# An antibody Fv against a bacterial peroxiredoxin

The surface we are looking at belongs to a bacterial thioredoxin-dependent peroxiredoxin. On one side, two strands and their connecting turn form a hairpin that displays phenylalanines, a methionine and charged side chains. Beside it, a loop runs into the start of a helix. Our binder, an antibody Fv, covers both.

The target sequence: MPLPSVGQPAPAFSLQDQKGETHTLQEHAGSWVLLYFYPKDDTPGCTKEACGVRDNFTQFRSLDLTVLGVSTDSVASHKKFADKYALPFTLLADVDKKTVQDYGVWGEKKFMGRTFNGIRRTSFLITPEGKIAKVYENVKADGHAGEVLKDLQELKK

The starting binder: VH: EVQLVQSGAEVKKPGESLKISCKGSGYNINYDFVGWVRQMPGKGLEWMGDILASQSRIYYSEKFKVQVTISADKSISTAYLQWSSLKASDTAMYYCARIVIFDAVLGDYWGQGTLVTVSS VL: DIVMTQTPLSLSVTPGQPASISCRSSQSLLYSNGKTLLHWYLQKPGQSPQLLIYEASNRYEGVPDRFSGSGSGTDFTLKISRVEAEDVGVYYCMQVLQVPFTFGQGTKVEIK

The two are predicted to dock like this:
Amino acid sequence: MPLPSVGQPAPAFSLQDQKGETHTLQEHAGSWVLLYFYPKDDTPGCTKEACGVRDNFTQFRSLDLTVLGVSTDSVASHKKFADKYALPFTLLADVDKKTVQDYGVWGEKKFMGRTFNGIRRTSFLITPEGKIAKVYENVKADGHAGEVLKDLQELKK
Amino acid sequence: EVQLVQSGAEVKKPGESLKISCKGSGYNINYDFVGWVRQMPGKGLEWMGDILASQSRIYYSEKFKVQVTISADKSISTAYLQWSSLKASDTAMYYCARIVIFDAVLGDYWGQGTLVTVSS
Amino acid sequence: DIVMTQTPLSLSVTPGQPASISCRSSQSLLYSNGKTLLHWYLQKPGQSPQLLIYEASNRYEGVPDRFSGSGSGTDFTLKISRVEAEDVGVYYCMQVLQVPFTFGQGTKVEIK
């Protein structure tokens, strides 16, 4: 699946969070959404990214931004990860890989002489109307939260 | 808590077979590359190879490719390093380590090591 | 194979003083995505190696800020701003750019 383009309706999903509660994209309508895809819980890069989001969470809430993190890890794994690092935002478990495939972030990767399947670190800003406002490809763990804050402020002008 | 727990120390004779294990605790190791690293007595570290069990992918250092077999049992979240016929030169400490390849991080978690002693 | 050369191979340091360890690779460790695939580990006496610095300059979670990594291309440095007793052990650099992954020879750090 190709990445959704800016202006395109964001693909729907129905996924459980770390508490076992089901979330859909539709239920977050009326708020801006940061949907960020990360490869795996409790790894150095993914932890740095999640902690960056945590440390900016008050600012995100002041801009009425809902943050949803997505990986293919289980609900139980997400709970351990969120508890360990005191993450105040929602982590969604895409165990079946449907959502990562619908968003075009799952695929074959080649690195260090190896071929494997995995999530490409990618984020989407989604409007209150459910459309893609911005796509962040090859996200670096450092500074992403600040980048999102800046862009959201510009988009809301 | 994420841990890699290895099987206990082994004392063997040349020509004997051996299979040592590395079990994930607190997470499912099947979805990471698990690497094997050798440390000969008084020497540095050598990467031997690794396995991604969930996708049935195994990679070897050419130096070790014909000397050992790397495998896994997904049902028990366990990776293995195996010799069909040990030599005295196989005497070493063997570590398993997690490889987070998509973040280019290797060895953020290590097993405690398995000392293998091969002597006649 | 990429050869990793560490200097010095042994270092004796007064507590509280800085230490610096060099690592040189036989070819550039810069990957096409802009990452430098060089890591630093500490192996304390009788213990497994532990990750200190990944991708040349990123401190691993829980590693004290007295540890820092720098460098690019083929020349890399690990610095300890104030050596403490718990920092004793053998420090290794490692490249993960290409197979076989290779380590430096190690630098043994001792307290005077």

All structures and binding effects here are computed, and none has been tested experimentally. Numbering is sequential along each chain. Each candidate is made from, and compared with, the best design so far, which we call the template.

## The hairpin and the CDR3 loops

We begin with heavy-chain Y27A and light-chain Y31E, and the modelled interface holds steady. Heavy-chain position 27 has no stable target contact either way, while light-chain Glu31 rests against target Phe111, as the tyrosine does. Neither mutation is kept.

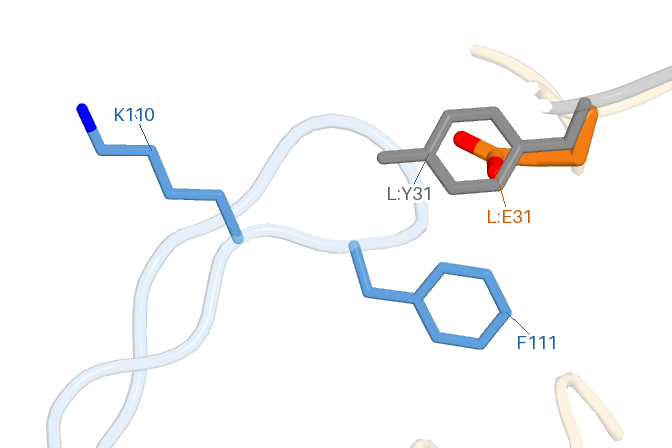
Light-chain Y31E beside target Lys110 and Phe111, with the old side chain gray, the new one orange and the target residues blue. Dashes in these pictures mark polar contacts in a single prediction; only those that persist from model to model count as bonds in the text.

Heavy-chain I99Q and F102D together bring a predicted gain. Where the isoleucine has no regular partner, the glutamine touches target Met112 and hydrogen-bonds to Arg114. The aspartate keeps the phenylalanine's contact with target Pro39, trades Lys40 for Phe116, and forms a salt bridge with Lys109. Pairing with these basic residues plausibly helps, though we cannot divide the credit. This becomes the template.

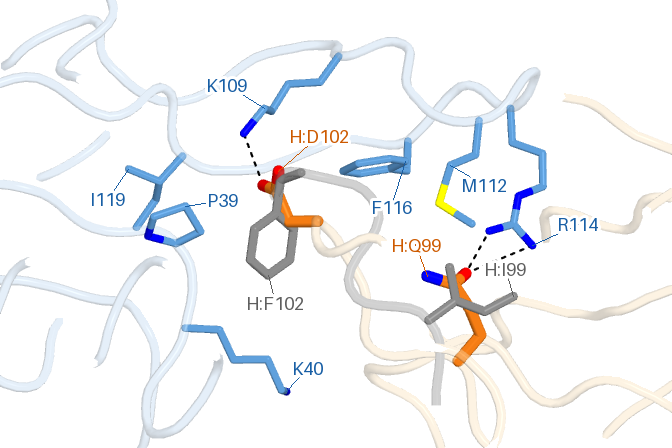
Heavy-chain I99Q and F102D among target Pro39, Lys40, Lys109, Met112, Arg114 and Phe116.

With heavy-chain Q99E and light-chain V96L, the prediction is essentially unchanged, so the template stays. The glutamate turns the hydrogen bond to target Arg114 into a salt bridge but leaves Met112, perhaps an even trade. The leucine, like the valine, sits against target Met112.

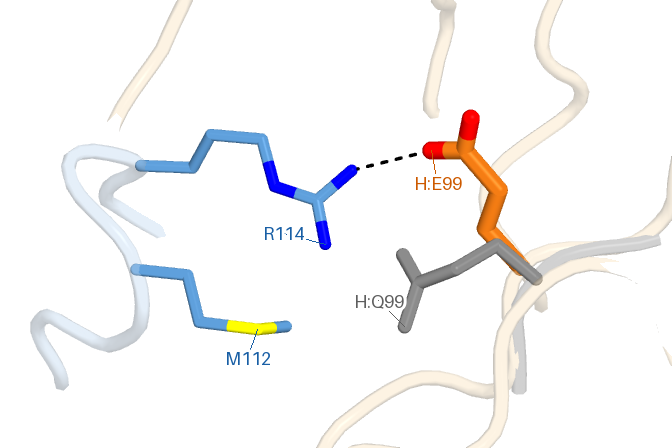
Heavy-chain Q99E with target Met112 and Arg114.

Heavy-chain I101P improves the modelled interface and joins the template. Both side chains lie against target Phe116, so the contacts do not explain the gain. Proline restricts the backbone and may hold CDR-H3 in a suitable shape.

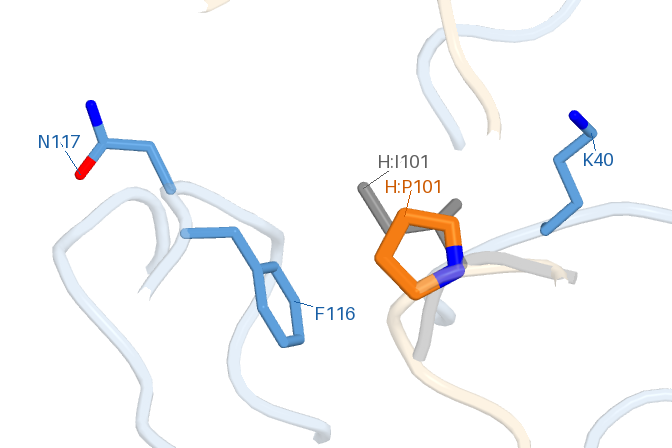
Heavy-chain I101P near target Lys40, Phe116 and Asn117.

Light-chain V96I and L97Q give a predicted loss and are set aside. The isoleucine retains contact with target Met112, while the glutamine only grazes it and loses the leucine's faint touch on Gly113. Light-chain Leu37 switches from target Phe111 to Met112, and heavy-chain Gln99 leaves that methionine. This rearrangement may outweigh a new hydrogen bond from light-chain Tyr31 to the target backbone.

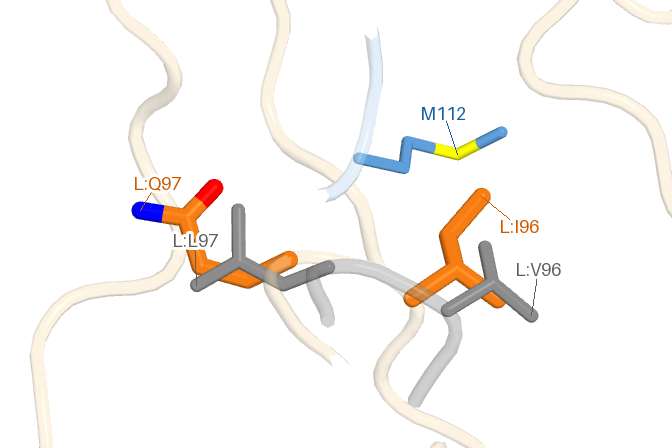
Light-chain V96I and L97Q around target Met112.

## CDR-H2 and the arginine-bearing strand

Now take heavy-chain R57G, Y59N and V100Y: the modelled interface deteriorates sharply. Heavy-chain Arg57 and Tyr59 both hydrogen-bond to the backbone of target Thr115, and together they cover Arg114 through Phe116. Their shorter replacements give up almost all of this, a likely source of the loss. Heavy-chain Tyr100 keeps the valine's contacts and bonds to the backbone of target Asp42, but its own effect is unknown.

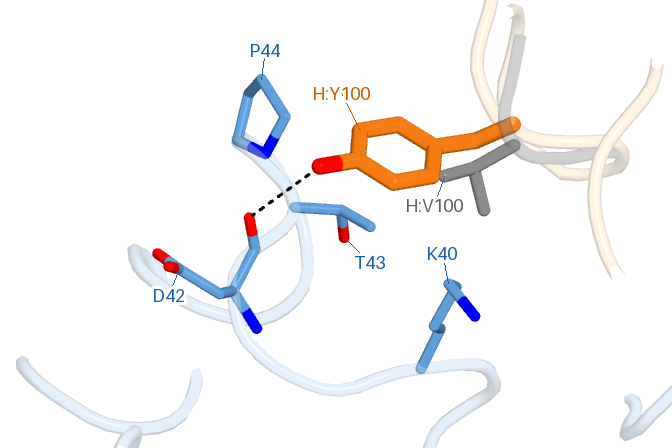
Heavy-chain V100Y beside target Lys40, Asp42, Thr43 and Pro44.

Heavy-chain D50Y produces a large predicted loss. The aspartate forms a salt bridge with target Arg114; with tyrosine, the complex cannot be placed reliably, so we cannot describe new contacts. Lost charge, added bulk or both could be responsible.

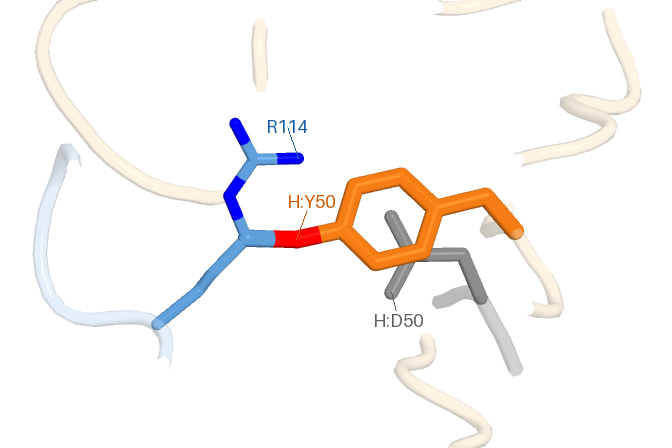
Heavy-chain D50Y with target Arg114.

When heavy-chain Q99L comes with light-chain A56V and F101L, the modelled interface deteriorates. Heavy-chain Leu99 touches target Met112 and Arg114 but cannot supply the glutamine's hydrogen bond. Light-chain Leu101 merely brushes that pair, which the phenylalanine presses against, and light-chain position 56 remains out of contact. A looser hold on the target arginine is a reasonable explanation.

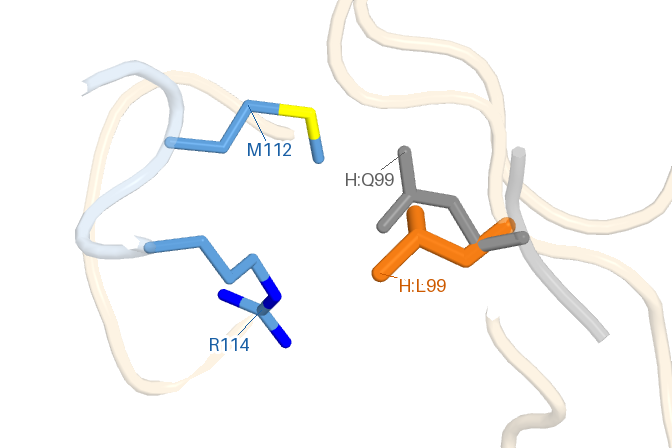
Heavy-chain Q99L next to target Met112 and Arg114.

Heavy-chain R57L makes no appreciable predicted difference and is not kept. The leucine stays on target Phe116 while giving up the salt bridge to Glu108 and the hydrogen bond to Thr115. Those polar contacts look important, yet they seem dispensable here.

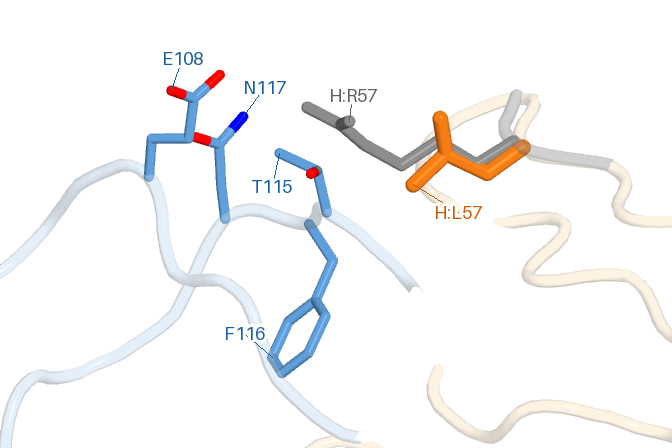
Heavy-chain R57L with target Glu108, Thr115, Phe116 and Asn117.

## Between target Phe111 and the helix

Combining heavy-chain Q99L and A104E with light-chain Y31D yields a predicted loss. The leucine leaves target Met112 and Arg114 for Phe111, which the glutamate also touches, as the alanine does. The aspartate loses the tyrosine's contact with that ring. The missing hydrogen bond to target Arg114 and a charge beside a nonpolar ring may both contribute.

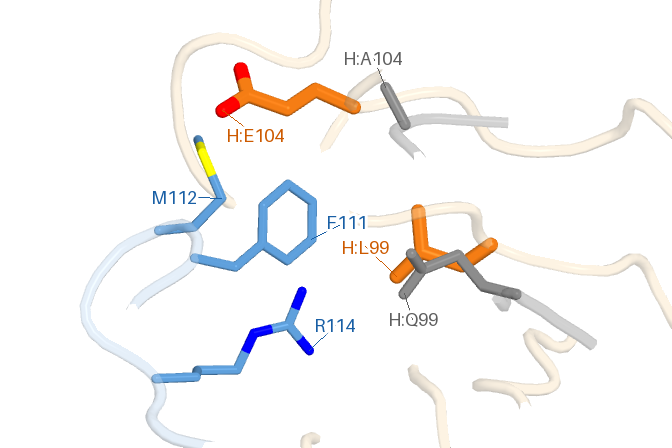
Heavy-chain Q99L and A104E near target Phe111, Met112 and Arg114.

With heavy-chain A104E alone, the modelled interface also deteriorates, and the template stands. The glutamate takes the alanine's place against target Phe111, and light-chain Leu37 loses that ring. The carboxylate gains no polar partner on the target, so it probably sheds water without compensation.

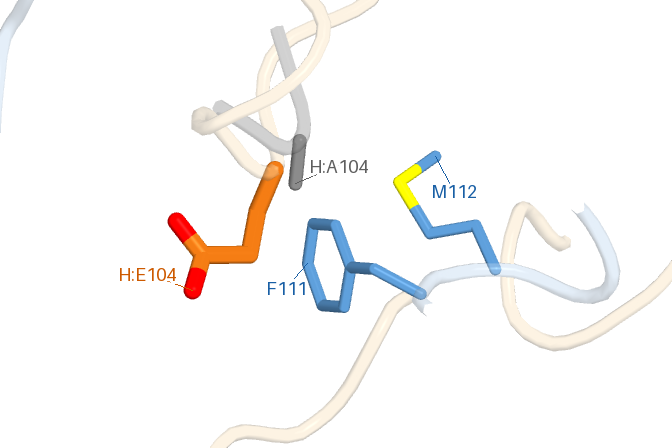
Heavy-chain A104E beside target Phe111 and Met112.

Heavy-chain Q55E and A104E with light-chain Y31D give a predicted gain, and all three enter the template. Heavy-chain Glu55 preserves the glutamine's contacts with target Phe116 and Asn117 and adds a hydrogen bond to the Asn117 side chain. Notice that heavy-chain Glu104 now leaves target Phe111, rests on Pro44 and hydrogen-bonds to the Gly45 backbone. The start of a helix, with its free amide groups, often suits a carboxylate.

Light-chain Asp31 only skims target Phe111, but light-chain Lys35 reaches the ring, and light-chain Leu97 forms a backbone hydrogen bond with target Gly113. The gain belongs to the combination, since Q55E is not isolated.

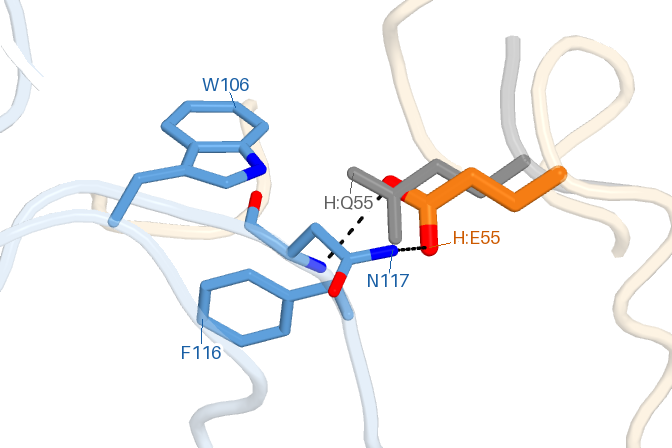
Heavy-chain Q55E with target Trp106, Phe116 and Asn117.

## CDR-H3 and its neighbours

Heavy-chain F33N, E55D and D103E lead to a large predicted loss. The binder shifts, and heavy-chain Glu103 extends beyond the aspartate's contact with target Thr43, bonding to the Gly45 and Cys46 backbone and forming a salt bridge with Arg121. Meanwhile, heavy-chain Asn33 loses target Arg114, and heavy-chain Asp55 loses target Phe116 and Asn117. Apparently the new contacts cannot repay what is given up along the hairpin.

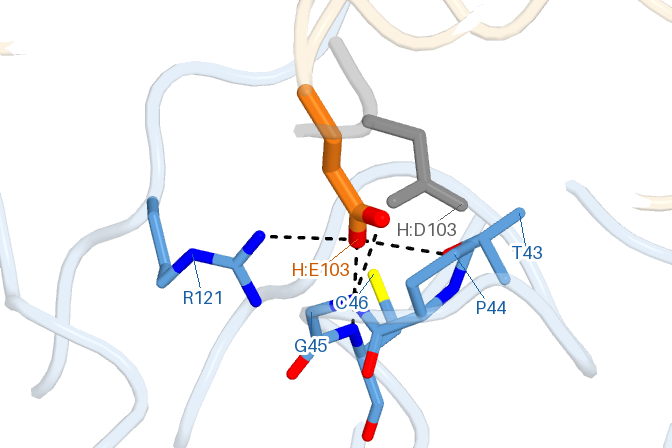
Heavy-chain D103E among target Thr43, Pro44, Gly45, Cys46 and Arg121, with the old binder laid onto the new pose.

Pair heavy-chain Q99L with light-chain V96L, and the modelled interface deteriorates markedly. Heavy-chain Leu99 replaces the hydrogen bond to target Arg114 with nonpolar contact there and at Phe111. Light-chain Leu96 meets target Phe111 instead of Met112, and the whole binder moves. Since the same light-chain mutation is tolerated alongside heavy-chain Glu99, we suspect the lost polar partner, although the template has changed in between.

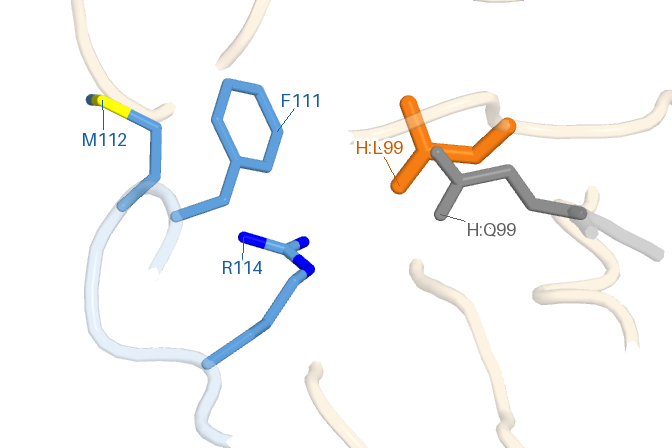
Heavy-chain Q99L with target Phe111, Met112 and Arg114.

For heavy-chain P101M with light-chain F101I, the predicted loss is large. The methionine still touches target Phe116 but lacks proline's rigidity, and the isoleucine reaches neither target Met112 nor Arg114. Either mutation could be costly.

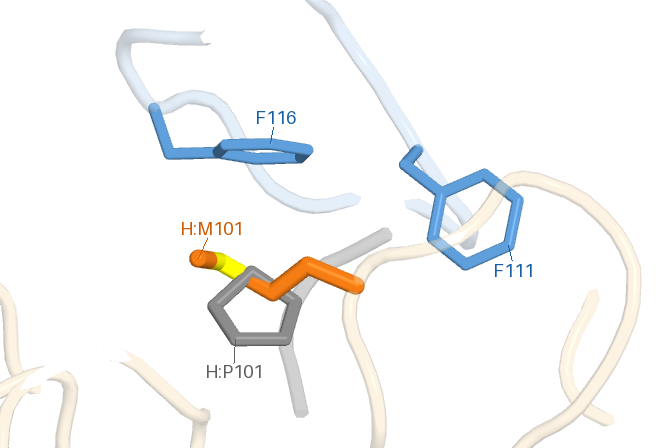
Heavy-chain P101M near target Phe111 and Phe116.

Heavy-chain E104T brings a predicted loss, so the glutamate stays. The threonine settles on target Phe111, giving up Pro44 and the Gly45 hydrogen bond, while light-chain Lys35 and Leu37 lose the ring. This suggests that glutamate is useful when it reaches the helix.

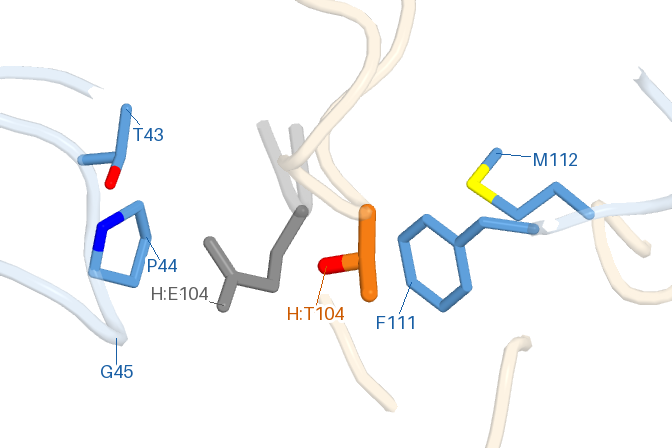
Heavy-chain E104T with target Thr43, Pro44, Gly45, Phe111 and Met112.

## The whole interface

The best design in this series carries heavy-chain Q55E, I99Q, I101P, F102D and A104E, plus light-chain Y31D. It shows a large predicted gain over the start, and its interface is modelled with confidence.

Its sequence: VH: EVQLVQSGAEVKKPGESLKISCKGSGYNINYDFVGWVRQMPGKGLEWMGDILASESRIYYSEKFKVQVTISADKSISTAYLQWSSLKASDTAMYYCARQVPDDEVLGDYWGQGTLVTVSS VL: DIVMTQTPLSLSVTPGQPASISCRSSQSLLDSNGKTLLHWYLQKPGQSPQLLIYEASNRYEGVPDRFSGSGSGTDFTLKISRVEAEDVGVYYCMQVLQVPFTFGQGTKVEIK

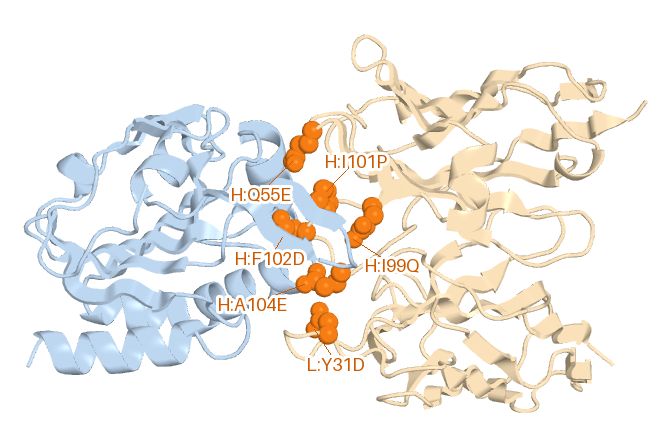
The whole final complex, with the target pale blue, the binder pale orange and the side chains that differ from the start as orange spheres.

So what does this target want? The predictions favor surrounding its Arg114 with an aspartate at heavy-chain 50, a polar partner such as glutamine at heavy-chain 99, and aromatic rings at heavy-chain 33 and 59 and light-chain 101. Only the aspartate is tested on its own. They also favor proline at heavy-chain 101 against target Phe116 and, within their combinations, acidic residues at heavy-chain 102 and 55, facing target Lys109 and Asn117. Glutamate at heavy-chain 104 is favored only where it reaches the helix backbone, while heavy-chain 57 accepts either arginine or leucine.

The predictions argue against a bulky ring at heavy-chain 50, an unpartnered heavy-chain Glu104 against target Phe111, and combinations that put leucine at heavy-chain 99, remove the rings around target Arg114, or gain contacts at the helix by letting go of the hairpin.